# Varying an antibody against an SCP2 domain protein

The target was an SCP2 domain-containing protein from Streptomycetaceae, possibly a single domain of it. The site spanned helices, strands and loops, mixing nonpolar patches with charged side chains.

Target sequence: MTVDHRTLFGALLADDDFTARLKDRGLSLYFVPPEPGAAVFVSSDGVAAGEPPFPPTLRFEMGQDTAHEIWSGRLPLMNAVVERRLAIKGPVGRVRQLADLLPAVCATYAELSARPRS

Starting antibody Fv: VH: QVQLVQSGAEVKKPGASVKVSCKAFGYTDIDIIMHWVRQAPGQGLEWVGWIFLLNGKTNYAQKFQGRVTMTRDTSISTAYMELSRLRSDDTAVYYCARPDPKVYGKSVMAYWGQGTMVTVSS VL: DIQMTQSPSSVSASVGDRVTIACRASQSIGSSLNWYQQRPGKAPQLLIYAASTLQSGVPSRFSGSGSGTDFTLTINSLQPEDFATYYCQQYYSHPLTFGGGTKLEIK

Folding the sequences together gives this model.
Amino acid sequence: MTVDHRTLFGALLADDDFTARLKDRGLSLYFVPPEPGAAVFVSSDGVAAGEPPFPPTLRFEMGQDTAHEIWSGRLPLMNAVVERRLAIKGPVGRVRQLADLLPAVCATYAELSARPRS
Amino acid sequence: QVQLVQSGAEVKKPGASVKVSCKAFGYTDIDIIMHWVRQAPGQGLEWVGWIFLLNGKTNYAQKFQGRVTMTRDTSISTAYMELSRLRSDDTAVYYCARPDPKVYGKSVMAYWGQGTMVTVSS
Amino acid sequence: DIQMTQSPSSVSASVGDRVTIACRASQSIGSSLNWYQQRPGKAPQLLIYAASTLQSGVPSRFSGSGSGTDFTLTINSLQPEDFATYYCQQYYSHPLTFGGGTKLEIK
């Protein structure tokens, strides 16, 4: 199964603990790949394809290969920024608030990636 | 457009179980939540819980924990809700409902099934 | 649990009237509120989500307002098909909860 951001964060938002932590932090995430029309918006309320319904707190610009390495736990977020494989738009303090959520994101990504392709 | 079609009315005795089905037609993506909501005669709406169709993860209202089981079979685009140890106050119309992927919000119930009347009587 | 209180429980009105229905949350829910219309014998239908956004296909005579704890559904120039029961529903936290409903009857 191909694991894109809609599938990944859809699964994460089915977890009440993850949902509550996004809500408590007021985090909303907007993932923008280079391919037009493939952007994904995430908040504690859900996942939406396309334009965000309100301004995101963080915007992530990266390709599919970079996302795969980040969510696989093989590429630390800030290393991807330094290597210019990822651009993050938004306040630095918000990026730090995301950091302690990354283990859950990576764990769910590993779970979904281990499923047979359909 | 999504259409949700539910199984027919059921009459049960106290202590029995009922399993209601909800089949989706049209847009049948599996990375969405299916909600179940009930309405006792002459009463308001009450959320029972949801199932995430992709992985089967569930979230049940505490009132139903231990008595409700939600499942799905994505190969036939069908979700199920089973309620056990039925009591007379479980008599209600049971609805399935889901979000529209074009409408932001996993708990915005844009599409509803027609409802399934479950009657529990001695 | 977040309790949702609707008022009034019922209202009688005539075609062409303006009607307002209130919904109060027991704690702040931001704008995480939906409105549904339920005609007798039918499933509910989504009218408004995110407190104020009209669902596609809903007539512009419907509007929603409010945030935090106090919300209002307004129907301008009531039509015969608007006689139904209206429910608010919060989606800020689980369990999802509905208001008790407001029955709108023809005078």

Numbering runs sequentially along each chain. All structures and binding effects described here were predicted by computation, not measured.

At the start, heavy-chain Y104 lay against the target's strands around F41 and A48, while heavy-chain K106 hydrogen-bonded to target L13, T19 and D45. Heavy-chain W50 and F52 covered the target's helix around A14. Each candidate was built on the running best and compared with it.

## Heavy-chain D29S + light-chain S32K + Y92F

Heavy-chain D29S with light-chain S32K + Y92F was predicted to bind worse. Heavy-chain D29 had formed a salt bridge with target R6, while light-chain S32 grazed target D45 and light-chain Y92 leaned on target K23. The candidate could not be placed reliably, and no single change could be blamed.

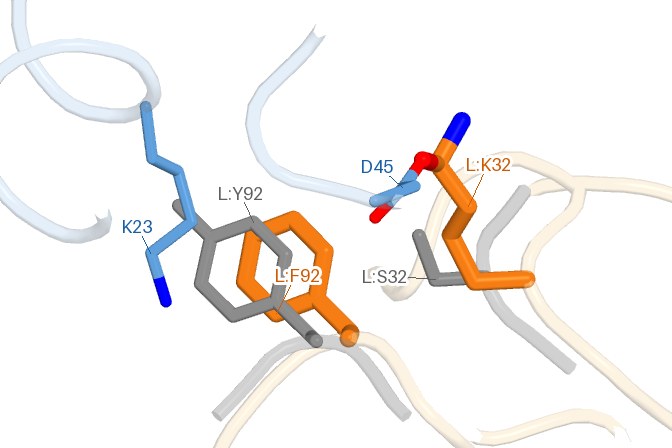
Light-chain Y92F and S32K near target K23 and D45, with old side chains gray, new ones orange and target residues blue. Throughout, dashed lines are the polar contacts of just the one model drawn; some don't hold up in repeat predictions, and the text doesn't count them.

## Heavy-chain F52Y

Heavy-chain F52Y was expected to leave affinity about the same, and it was not kept. Both rings sat in CDR-H2 against target G10, A11 and A14, small residues that let an aromatic approach closely. Tyrosine added a hydrogen bond to the target A11 backbone, which perhaps only repaid the cost of shedding water.

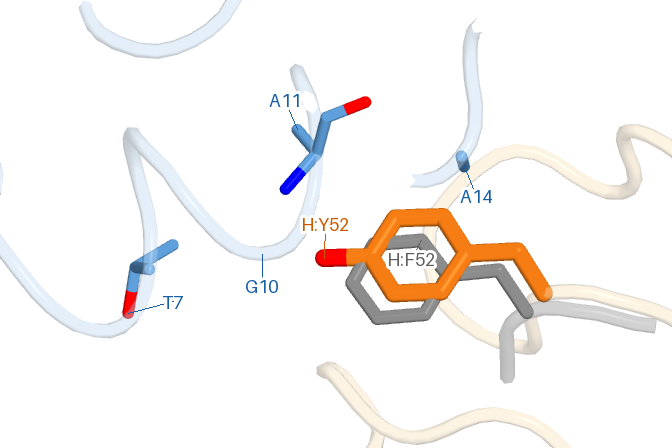
Heavy-chain F52Y beside target T7, G10, A11 and A14.

## Heavy-chain L54E + P101L + light-chain Y91P

Combining heavy-chain L54E + P101L with light-chain Y91P was expected to reduce affinity sharply. Previously, the heavy-chain L54 backbone had hydrogen-bonded to target R115, heavy-chain P101 had brushed target R6, and light-chain Y91 had rested on target D45. Moving prolines in and out of two loops may have reshaped them, but the new contacts were uncertain.

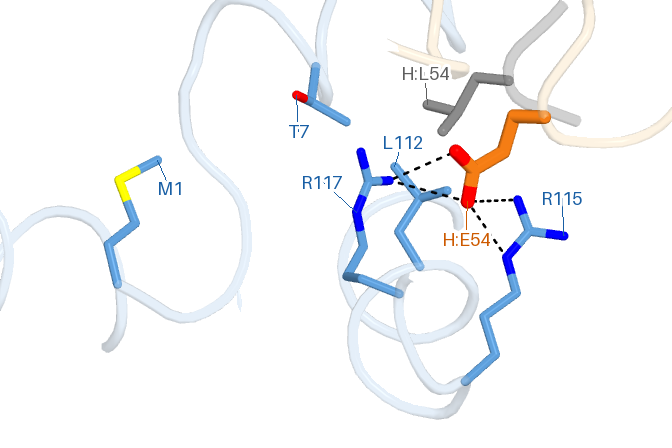
Heavy-chain L54E with target M1, T7, L112, R115 and R117.

## Heavy-chain D29L + G105A + light-chain Y92F

Heavy-chain D29L + G105A and light-chain Y92F were together expected to hurt. They removed an acid paired with target R6, enlarged a glycine beside target D45, and took the hydroxyl off the ring against target K23. No dependable structure emerged to separate these effects.

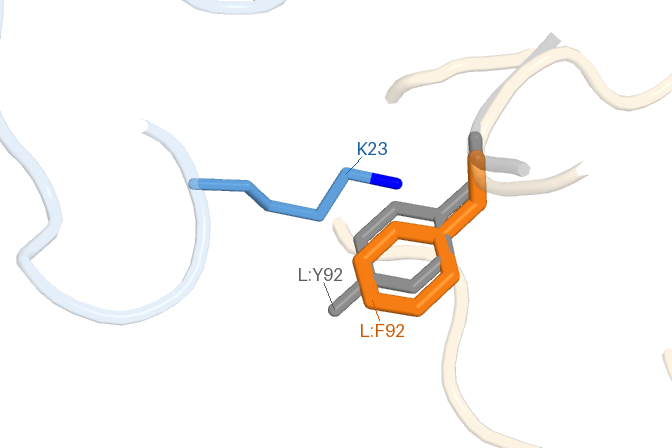
Light-chain Y92F next to target K23.

## Heavy-chain W50M

Heavy-chain W50M was predicted to impair binding severely. The CDR-H2 tryptophan had pressed against target A14, and where methionine would sit remained unresolved. That contact alone did not explain the result.

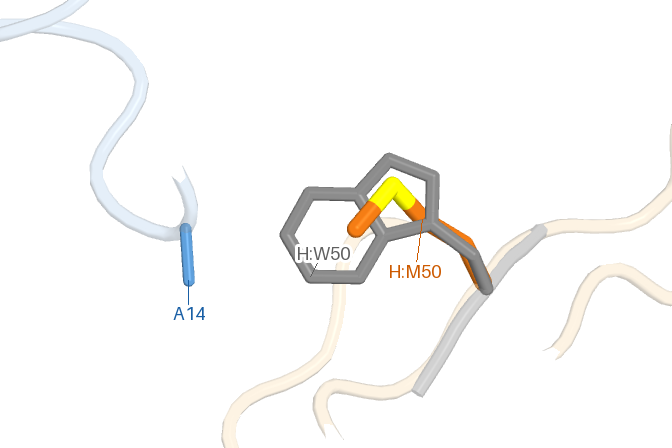
Heavy-chain W50M near target A14, with the variant overlaid on the earlier design's pose.

## Heavy-chain D31W

With heavy-chain D31W, the antibody was predicted to bind far worse. This CDR-H1 aspartate had made a salt bridge with target R6. Lost charge pairing or added bulk could be responsible, though the modelled complex was too uncertain to say.

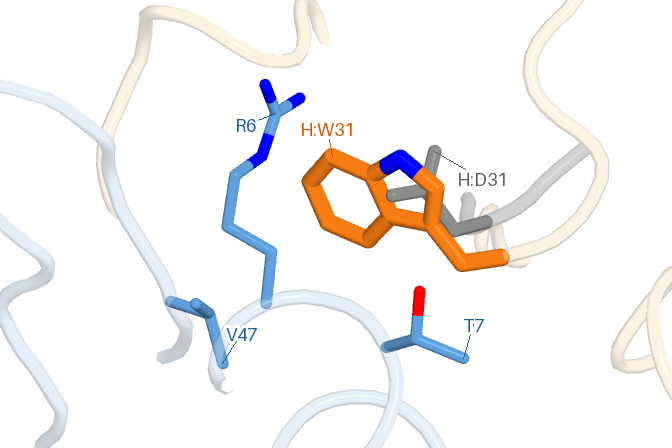
Heavy-chain D31W with target R6, T7 and V47.

## Heavy-chain P101N

Heavy-chain P101N was expected to hurt badly. Proline had made only glancing contact with target R6, and asparagine's contacts could not be established. So large an effect suggests that the rigid proline helped shape CDR-H3.

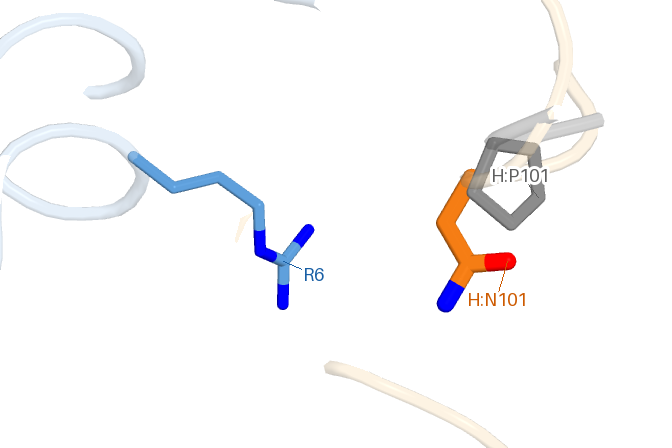
Heavy-chain P101N beside target R6.

## Heavy-chain K57L

The heavy-chain change K57L was expected to reduce affinity greatly. Lysine had lain along target A14 and D15, whereas the leucine candidate had no trustworthy placement. A positive charge may suit this CDR-H2 position because of that neighbouring acid.

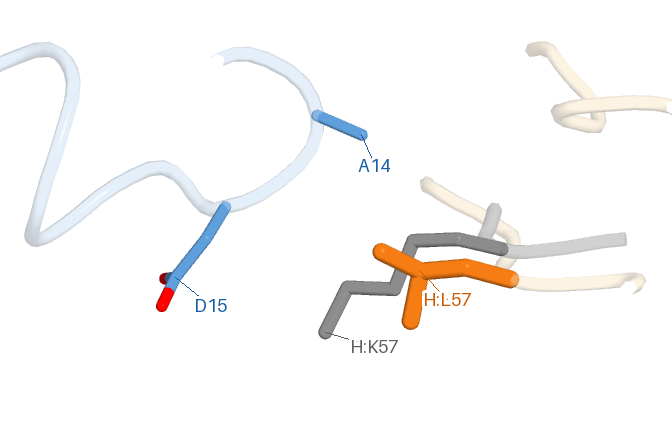
Heavy-chain K57L near target A14 and D15.

## Heavy-chain W50D

Heavy-chain W50D was predicted to improve binding, and it became the running best. Aspartate gave up the packing against target A14 and made no lasting contact itself. Nearby, heavy-chain N59 traded its hydrogen bond to target D16 for one to the target A14 backbone, and light-chain H94 settled against target D16. Heavy-chain R72 also came near target R115, a potentially repulsive pairing.

The benefit may have come from the neighbours rearranging. Simply removing bulk could not explain it, since methionine was also smaller than tryptophan.

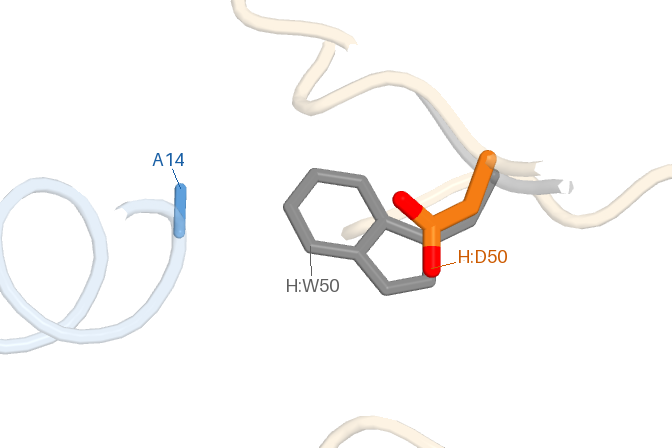
Heavy-chain W50D beside target A14.

## Heavy-chain D29Y + F52Y + K106P

Added to the W50D design, heavy-chain D29Y + F52Y + K106P was predicted to bind far worse. The new contacts were unclear, but heavy-chain D29 had by now only skimmed target R6, and F52Y had earlier been neutral. Suspicion therefore fell on K106P: proline lacks both the amine that reached target L13 and T19 and a backbone NH to offer target D45.

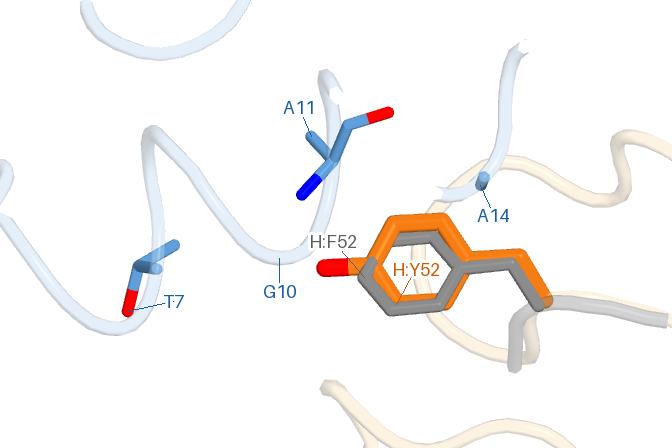
Heavy-chain F52Y with target T7, G10, A11 and A14, superimposed on the earlier design's pose.

## Heavy-chain G105F + K106P + light-chain H94R

Heavy-chain G105F + K106P with light-chain H94R was expected to hurt severely. The changes put a large ring beside target D45, removed the lysine's hydrogen-bonding groups, and replaced a histidine bonded to target D16. A distorted CDR-H3 was plausible, though no reliable binding geometry was available to confirm it.

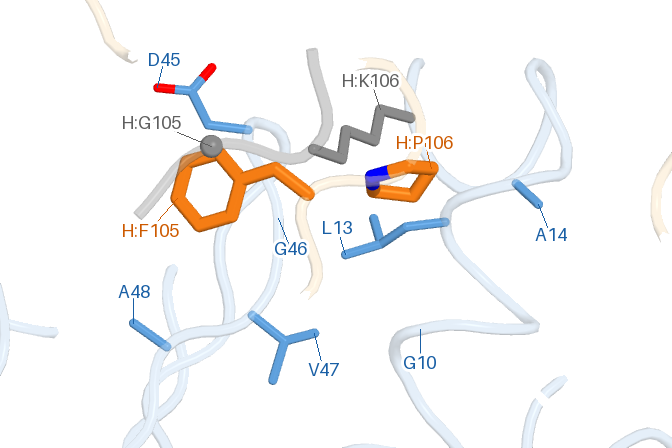
Heavy-chain K106P and G105F among target G10, L13, A14 and D45 through A48.

## Heavy-chain D31W + light-chain S32V + Y91W

Together, heavy-chain D31W and light-chain S32V + Y91W were predicted to impair binding greatly. In the running best, light-chain S32 hydrogen-bonded to target D45, which valine's side chain cannot do, and light-chain Y91 rested on the same acid. The candidate's arrangement was uncertain, but D31W, which removed a partner of target R6, had already fared poorly alone.

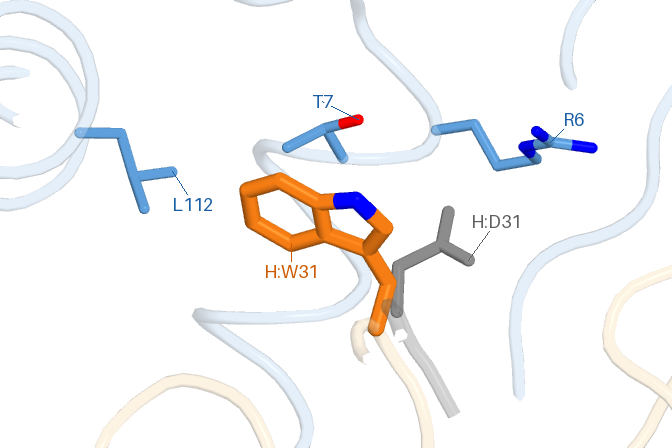
Heavy-chain D31W near target R6, T7 and L112.

## Light-chain S32R

Light-chain S32R was expected to enhance affinity and joined heavy-chain W50D in the running best. Serine's hydrogen bond to target D45 gave way to a salt bridge and packing against that residue. Arginine's length and positive charge probably let CDR-L1 engage this acidic loop more fully.

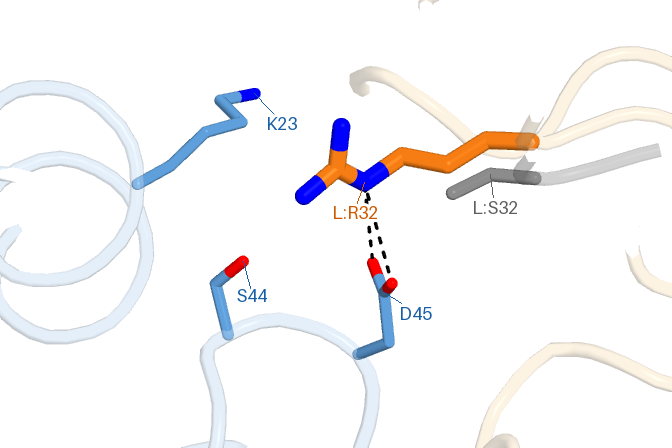
Light-chain S32R with target K23, S44 and D45.

## Heavy-chain K57I

The heavy-chain K57I candidate was predicted to bind worse. Isoleucine touched target A14 just as lysine had, so the contacts offered no explanation. Like leucine, however, it removed a positive charge near target D15, suggesting that nonpolar packing alone was insufficient.

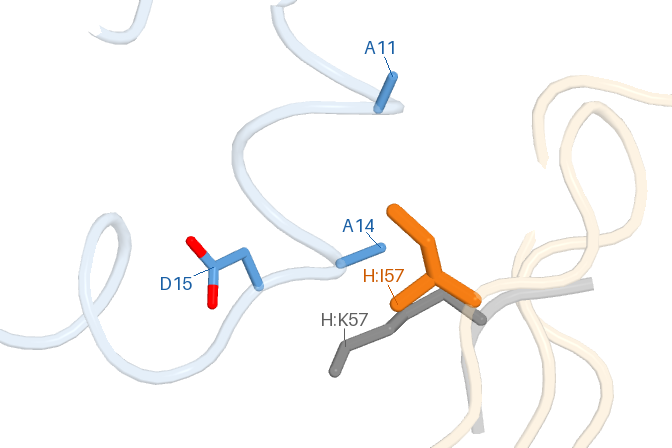
Heavy-chain K57I beside target A11, A14 and D15.

## Heavy-chain F52R + G105E + light-chain H94Y

Heavy-chain F52R + G105E plus light-chain H94Y was expected to reduce affinity steeply. Arginine replaced the ring covering target G10, A11 and A14, glutamate brought an acid toward target D45, and tyrosine replaced a partner of target D16. Either new charge could have been mismatched, but the complex was too poorly defined to tell.

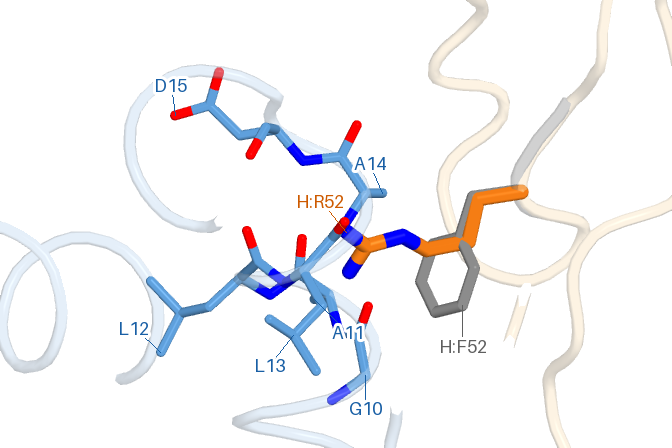
Heavy-chain F52R along target G10 through D15, with the variant placed on the earlier design's pose.

## Heavy-chain D29Y + D31E + light-chain H94S

Heavy-chain D29Y + D31E with light-chain H94S was predicted to bind better and became the running best. Heavy-chain Y29 made no persistent contact, while heavy-chain E31 exchanged the salt bridge to target R6 for a hydrogen bond and packing with target T7. Light-chain S94 preserved both kinds of contact that histidine had made with target D16.

Elsewhere, heavy-chain N59 gained hydrogen bonds to the backbone and side chain of target D16, although heavy-chain D50 now sat near that like charge. Heavy-chain K57, Y104 and K106 lost, respectively, packing with target A14, packing with target F54 and a hydrogen bond to target T19. The interface seemed to have shifted, and no single change could take the credit.

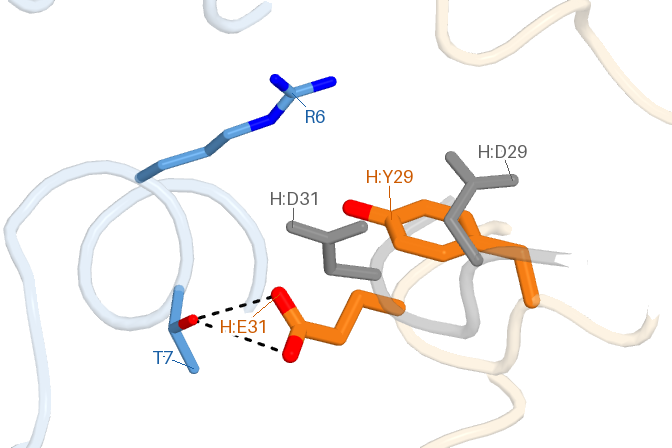
Heavy-chain D31E and D29Y near target R6 and T7.

## The resulting design

The overall best carried heavy-chain D29Y + D31E + W50D and light-chain S32R + H94S. It was predicted to bind far better than the start, with a confidently modelled interface.

Final sequences: VH: QVQLVQSGAEVKKPGASVKVSCKAFGYTYIEIIMHWVRQAPGQGLEWVGDIFLLNGKTNYAQKFQGRVTMTRDTSISTAYMELSRLRSDDTAVYYCARPDPKVYGKSVMAYWGQGTMVTVSS VL: DIQMTQSPSSVSASVGDRVTIACRASQSIGSRLNWYQQRPGKAPQLLIYAASTLQSGVPSRFSGSGSGTDFTLTINSLQPEDFATYYCQQYYSSPLTFGGGTKLEIK

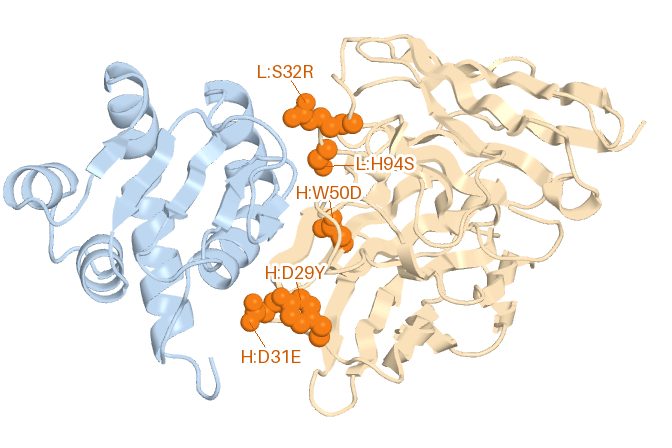
The whole final complex, with the target pale blue, the antibody pale orange and side chains that differ from the start as orange spheres.

## What this target wants from a binder

The predictions favored an intact heavy-chain CDR-H3: aromatic Y104 against the target's strands and hydrogen-bonded to target S43, proline at 101, and K106 bonded to the target L13 and D45 backbones while pairing with target D16. On the helix, they favored an aromatic at heavy-chain 52 over target G10, A11 and A14.

Around the target's acids, the preferred partners were positive or polar: light-chain R32 for target D45, heavy-chain K57 for target D15, and heavy-chain N59 and light-chain S94 for target D16. An acid suited heavy-chain 31, near target R6 and T7, and aspartate outperformed tryptophan and methionine at heavy-chain 50.

Single changes argued against tryptophan at heavy-chain 31, methionine at 50, branched nonpolar residues at 57 and asparagine at 101. Replacing heavy-chain G105 or K106, or light-chain Y91 or Y92, was also disfavored, though only ever in combination with other changes.